# Side-chain swaps in a minibinder against a YdhG-like protein

The target is a YdhG-like domain-containing protein from Geodermatophilaceae.

Target sequence: MPTDPEADDLLSEHPEAVAATAQRLRTVLLEAHPQLEERVRRGWHSINYRDPVAGFVCAIFPTADRVQLVFEHGARLPDPEGRLSGTGKQVRTLDLTTPEEVDAAVVATFLDHAVELGAALRSR

Starting binder: MSPAERIAAAIQRTVALLREQGTLDEEKMDDVHDGFRLKMMAADSDPERVREHTDLLQTFLRENGVDVSAFVEEGGPIAELRQIAQELIDAQ

The predicted pose of the binder on its target:
């Protein structure tokens, strides 16, 4: 697989652990849902993900010390173990600091629900 | 209004003012909607994050040829976001 230079360029601006965590997340998201359209938003330092049916689903926001995986409708996602943070009405965040913290099954499960929810909301 | 509600209102005012000015094309308007809005909602009213993201917005607007004076003047949406962040800091 060729390197995506826009994502690599953005992530190179961040500490090595943050960049590696974000790259791991990119891999996990796209392997779980290869239909997702990935788009780098350099002005906002984010990597955004849209589904053809669900629309905008989530974004990766690398920061100085962590990676935030942000779900547009995260407050409605099943989260029995309380892994998502946030207190607002809609958006929730999964905070990750190392590639080892990225649990592919956990991320894929949140993503499955997020895509299903987005598709249901748009069919209304 | 809660701080979160005031932040949401300031975001809406930002988008409305940008559409009124018409300086940004649709791709750049999508950047504000998918980027700035989402970052600010994910900030969960943390005043340092609110301040940081507001600074990113101002930089983005200037880099894209937007005259920011209406946003940063008293009563403008950037001024409001900075005031909210300061009020949250003062309340700590």
């Amino acid at each position: 697989m060729p390197t995506d230079p826009e994502a690599d360029d953005l992530l190179s601006e961040h500490p090595e652990a943050v960049a590696a965590t974000a790259q791991r997340l990119r891999t996990v998201l796209l392997e779980a849902h290869p239909q997702l359209e990935e788009r780098v938003r350099r002005g906002w330092h984010s990597i955004n993900y849209r589904d053809p049916v669900a629309g905008f689903v989530c974004a990766i926001f690398p920061t100085a010390d962590r990676v935030q995986l942000v779900f547009e409708h995260g407050a409605r996602l099943p989260d029995p173990e309380g892994r998502l943070s946030g207190t607002g009405k809609q958006v929730r965040t999964l905070d990750l600091t190392t590639p080892e913290e990225v649990d592919a099954a956990v991320v894929a499960t949140f993503l499955d629900h997020a895509v299903e929810l987005g598709a249901a909301l748009r069919s209304r | 209004m809660s701080p979160a509600e005031r932040i949401a209102a300031a975001i809406q005012r930002t988008v409305a003012l940008l559409r009124e000015q018409g300086t940004l094309d649709e791709e750049k308007m999508d950047d504000v909607h998918d980027g700035f809005r989402l970052k600010m909602m994910a900030a969960d009213s943390d005043p340092e994050r609110v301040r940081e993201h507001t600074d990113l917005l101002q930089t983005f607007l200037r880099e894209n040829g937007v005259d920011v004076s209406a946003f940063v003047e008293e009563g403008g949406p950037i001024a409001e976001l900075r005031q909210i962040a300061q009020e949250l800091i003062d309340a700590q």

All structures and outcomes here are computed predictions, not measurements, and real binding may differ.

## D31Y

D31, on the binder's second helix, forms a salt bridge with target R41 and a backbone hydrogen bond to target W44. With tyrosine here, the modelled interaction gets much weaker. The binder has no reliable placement, perhaps because a bulky, neutral ring suits this spot beside an arginine poorly.

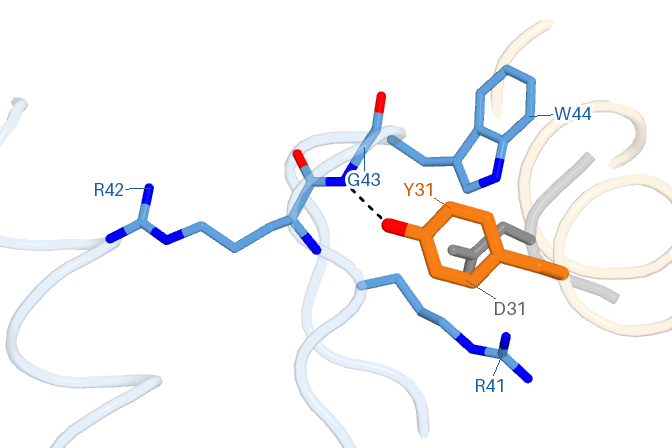
D31Y near target R41, R42, G43 and W44, with the old side chain gray, the new one orange and target residues blue. Here and below, any dashes link polar atoms that lie close in one sampled model; a bond that most other predictions lack is treated as absent in the text.

## R49L

R49, on the binder's third helix, sits near another positive charge, target R66. Swapping it for leucine makes the modelled interaction much stronger, and this variant becomes the current lead.

L49 rests against target T63, while binder A42 gains contacts with target F61 and Q68. Relief of charge repulsion probably outweighs the losses elsewhere, which include binder E27's salt bridge to target R39.

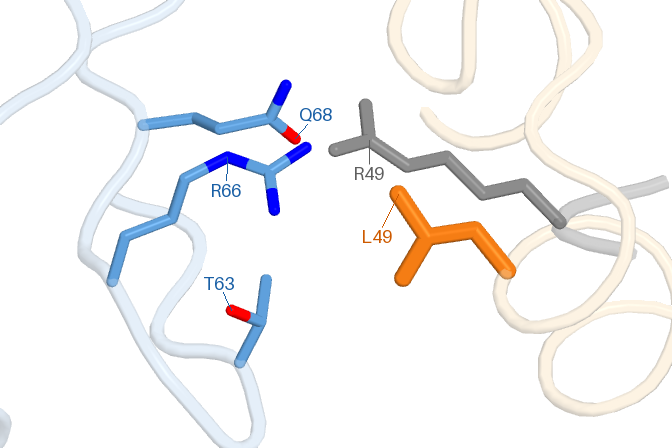
R49L beside target T63, R66 and Q68.

## D31V/L57P

In the current lead, D31 pairs with target R41, and L57 on the third helix touches target W44. The modelled interaction weakens sharply, and no dependable arrangement emerges. Valine removes a charge and proline tends to break helices, so either could be responsible.

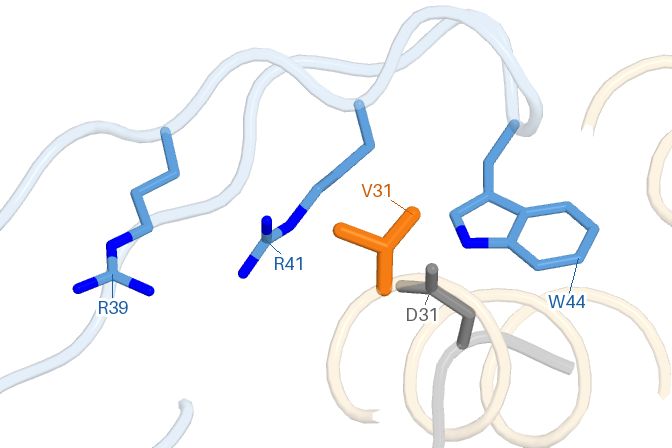
D31V with target R39, R41 and W44.

## A42M/D44V

A42, on the second helix, meets target F61 and V70, and its backbone bonds to target Q68. Binder loop residue D44 lies against target G86 and T87, hydrogen bonding to the latter. These swaps leave the modelled interaction far weaker and the placement uncertain. Methionine may crowd its site, and valine's side chain cannot form aspartate's hydrogen bonds.

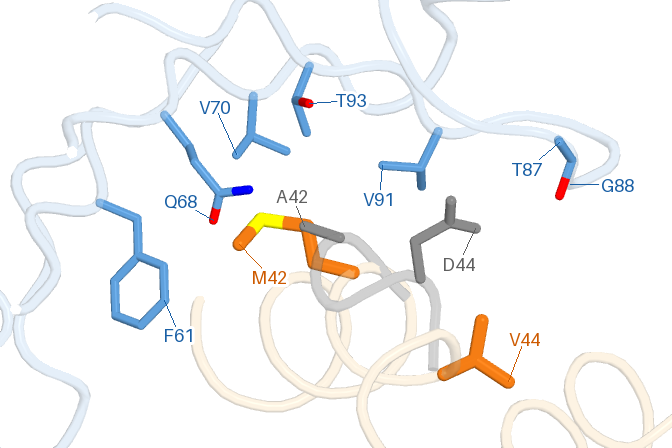
A42M/D44V among target F61, Q68, V70, T87, G88, V91 and T93.

## D30E

Binder D30, on the second helix, only grazes target R41. Lengthening it to glutamate leaves the modelled interaction about the same, and the swap is not kept. E30 finds no lasting partner, suggesting a peripheral position.

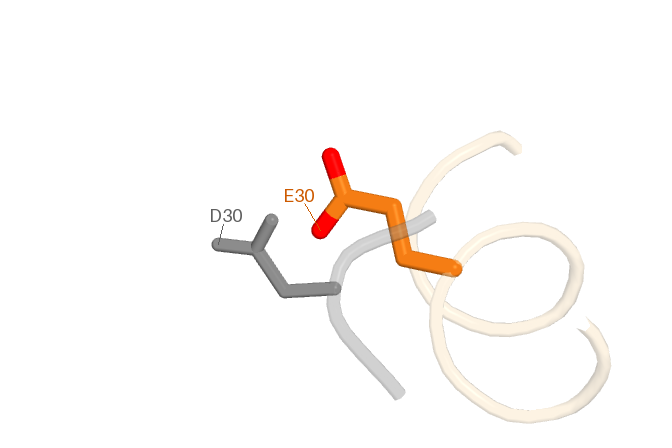
D30E, with no target residue near enough to draw.

## A42F

Phenylalanine replaces the binder's small alanine against target F61 and V70. The modelled interaction becomes much weaker, with no convincing docking. A large, rigid ring probably does not fit here.

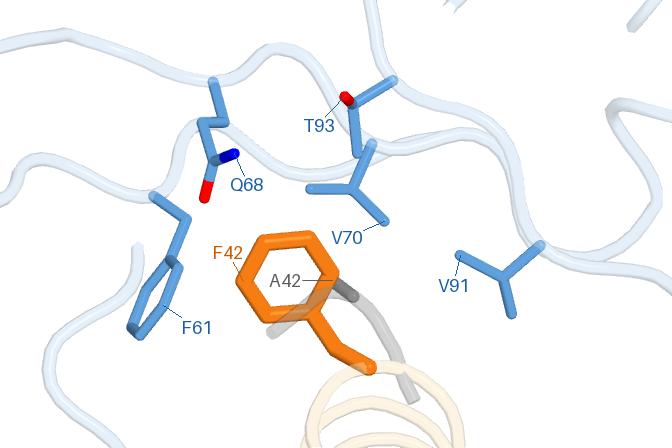
A42F with target F61, Q68, V70, V91 and T93.

## E27D/L38F

Both swaps fall on the second helix, where E27 has no stable partner and L38 nestles among target F56, F61, V70 and E72. The result is a far weaker modelled interaction and an unresolved placement. Crowding at position 38 seems the likelier cause, though the swaps are not separated.

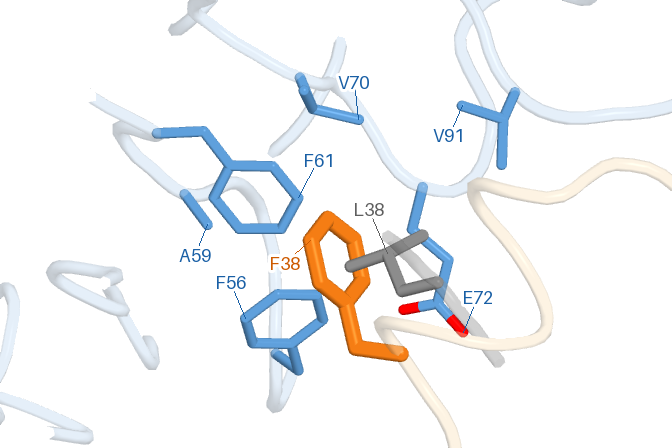
L38F amid target F56, A59, F61, V70, E72 and V91.

## R19E/D31E

R19, on the binder's first helix, makes no consistent target contact, while D31 pairs with target R41. With glutamate at both positions, the modelled interaction gets stronger, and both swaps join the current lead.

E31 keeps the salt bridge, lies against R41 and hydrogen bonds to target W44, and binder L38 regains target V91. The longer acid may reach its partners more easily. E19 stays out of contact, but could contribute through overall charge.

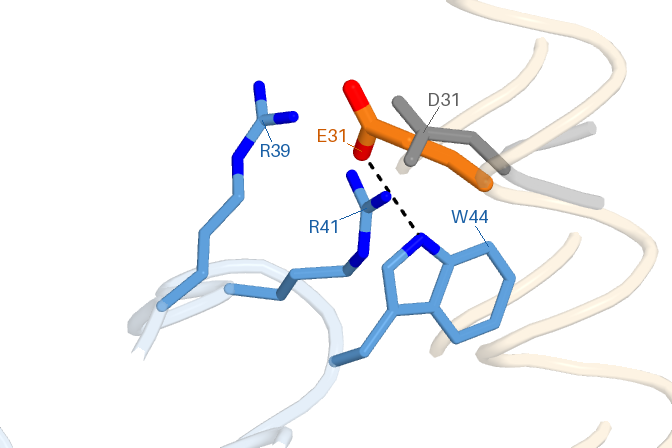
D31E beside target R39, R41 and W44.

## D34N/L38T

D34, on the second helix, forms a salt bridge with target R41, and L38 covers the target's hydrophobic patch around F61. Changing both greatly weakens the modelled interaction.

The binder sits differently: N34 merely brushes target V91, and T38 retains only target E72 and V91. Threonine is plausibly too short and polar for the patch, although the change at 34 may also matter.

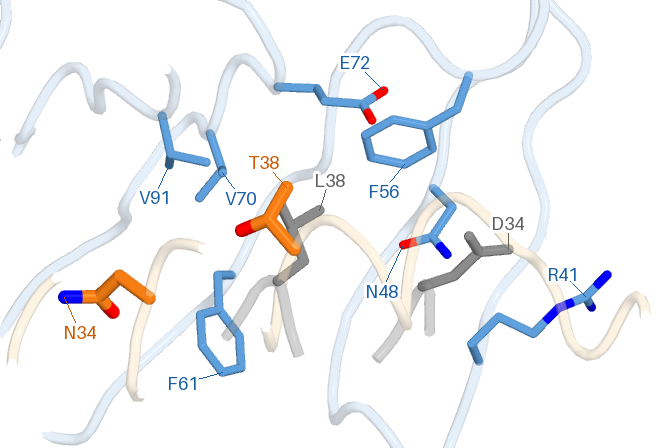
D34N/L38T with target R41, N48, F56, F61, V70, E72 and V91.

## E27Y/L38K

In the current lead, E27 again pairs with target R39, and L38 occupies the hydrophobic patch. The modelled interaction is much weaker after these swaps, and no trustworthy complex forms. Burying lysine's charge is probably costly, and tyrosine cannot maintain the salt bridge.

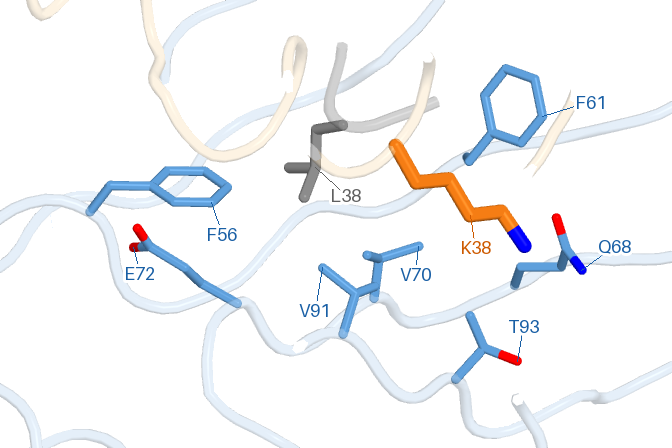
L38K among target F56, F61, Q68, V70, E72, V91 and T93.

## D34R/H53A

Binder D34 pairs with target R41, while H53 on the third helix has no regular target partner. This variant strengthens the modelled interaction and becomes the current lead.

R34 lies against target F56 and forms a salt bridge with target E72. Binder K39, E52 and L56 gain contacts with target H45, while binder L57 leaves target W44. Arginine seems to suit the neighboring ring and acid, and alanine may let the third helix settle differently, but neither swap is tested alone.

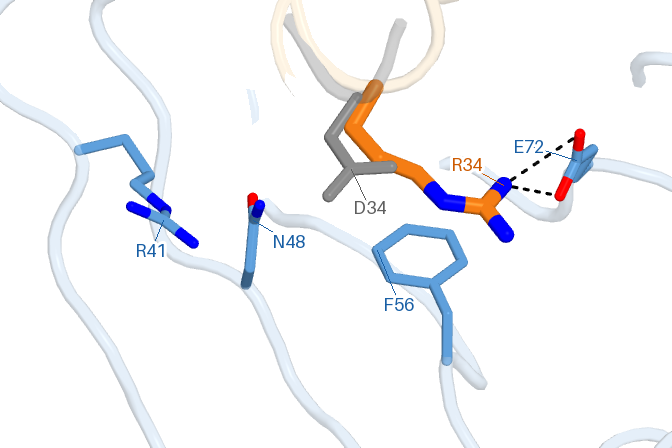
D34R near target R41, N48, F56 and E72.

## R34Y/A42I

Tyrosine replaces R34 beside target F56 and E72, and isoleucine replaces A42 against target F61 and V70. The modelled interaction holds roughly steady, so the current lead stays.

Y34 keeps F56 and makes a backbone hydrogen bond to target N48. I42 adds target T93 but loses the bond to target Q68. Binder E27 and D30 gain salt bridges as binder L38 and K39 shed contacts, so gains and losses may cancel. Position 42 can evidently accept some extra bulk, at least alongside Y34.

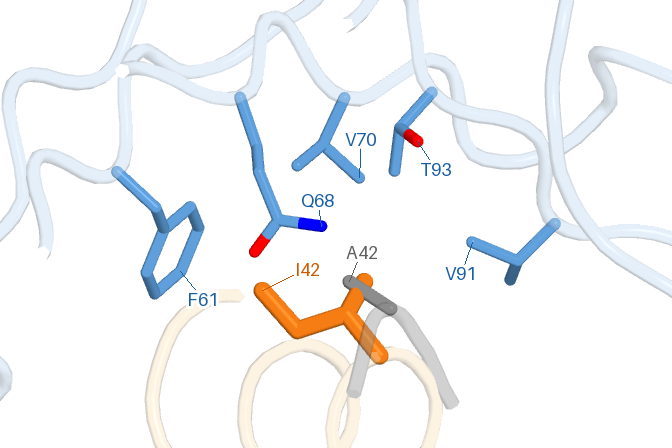
A42I with target F61, Q68, V70, V91 and T93.

## E31N/A42L

Binder E31 now hydrogen bonds to target W44, and A42 contacts target F61, V70 and Q68. With asparagine and leucine, the modelled interaction turns far weaker and lacks a clear geometry. Since equally large isoleucine is tolerated in R34Y/A42I, leucine's shape or the loss of E31 may matter more than size.

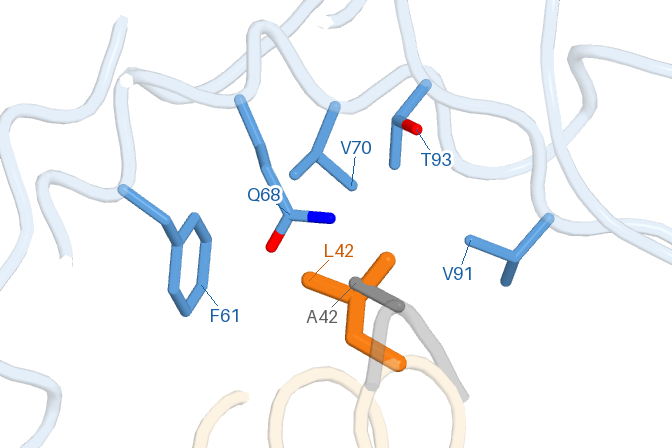
A42L with target F61, Q68, V70, V91 and T93.

## K39L

K39, on the second helix, lies along target W44, H45 and F61 and hydrogen bonds to the backbone of W44 and H45. Leucine makes the modelled interaction much weaker, with no reliable docking. It offers hydrocarbon but lacks lysine's reach and amino group, which likely anchor the binder.

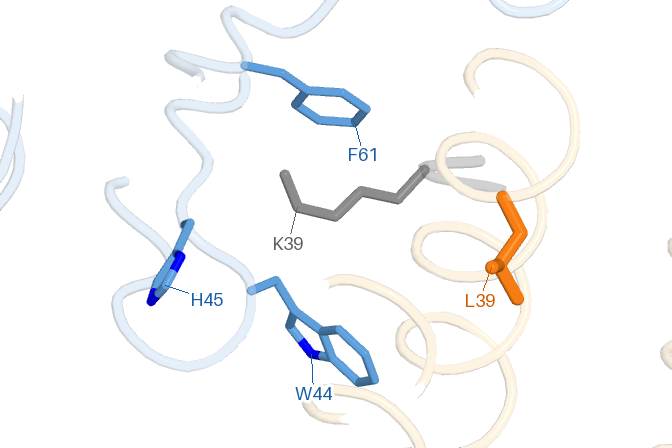
K39L laid onto the earlier design's pose, with target W44, H45 and F61.

## L38Y/F60V

Binder L38 fills the hydrophobic patch, and F60 on the third helix leans on target W44. Together, these swaps weaken the modelled interaction substantially.

Y38 gains target A59 and a hydrogen bond to target E72, but leaves target F56 and V91. V60 still touches W44. Binder K39 loses its bonds to the target backbone, suggesting that one or both swaps disturb this anchor.

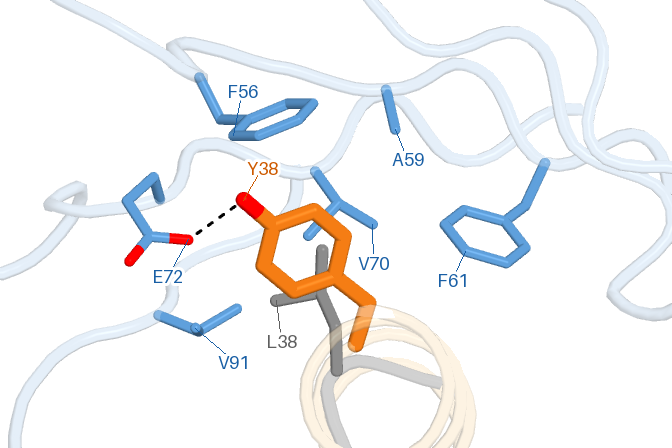
L38Y amid target F56, A59, F61, V70, E72 and V91.

## E31I/L49Q

Binder E31 bonds to target W44, and L49 rests on target T63. The modelled interaction comes out far weaker.

I31 touches target R41 and bonds to W44 through its backbone, while Q49 only skims target R66 and Q68. Binder K39 loses target H45, and binder A42 loses target F61. Removing the acid, the leucine or both apparently loosens the center of the interface.

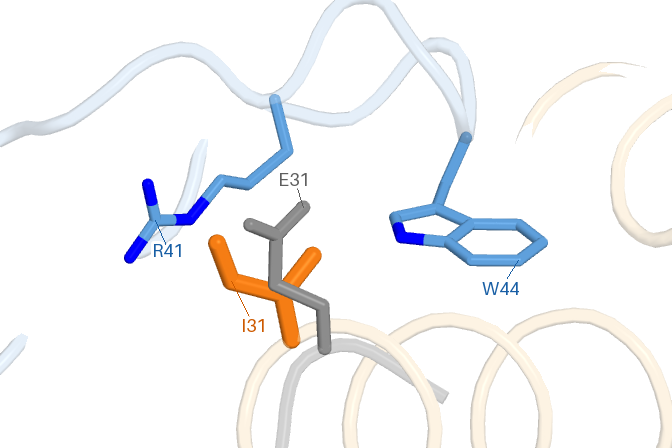
E31I beside target R41 and W44.

## R19E/D31E/D34R/R49L/H53A

The best design overall carries these swaps, and its modelled interaction is much stronger than the starting binder's, with a confidently predicted interface.

Final binder: MSPAERIAAAIQRTVALLEEQGTLDEEKMDEVHRGFRLKMMAADSDPELVREATDLLQTFLRENGVDVSAFVEEGGPIAELRQIAQELIDAQ

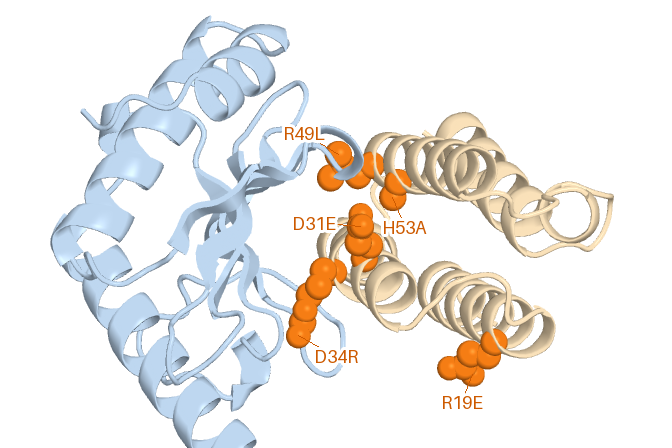
The final complex, with the target pale blue, the binder pale orange and side chains that differ from the start as orange spheres.

## What this target wants

The predictions favor a second helix with leucine at 38 on the target's F56, F61, V70 and V91 patch, and lysine at 39 reaching the backbone of target W44 and H45. Alanine suits binder position 42, where isoleucine is tolerated together with Y34.

Around that core, they favor glutamate at 31 near target R41 and W44, arginine at 34 beside target F56 and E72, and leucine at 49 against target T63. The evidence for E31 and R34 comes from paired swaps. The best design also retains binder D44 against target T87, and binder F36, L56 and F60 around target W44.

The predictions argue against a positive charge at binder position 49, aromatic rings at 31 or 42, and leucine at 39. Paired swaps also warn, less directly, against aromatic, small polar or charged residues at 38 and proline within the third helix.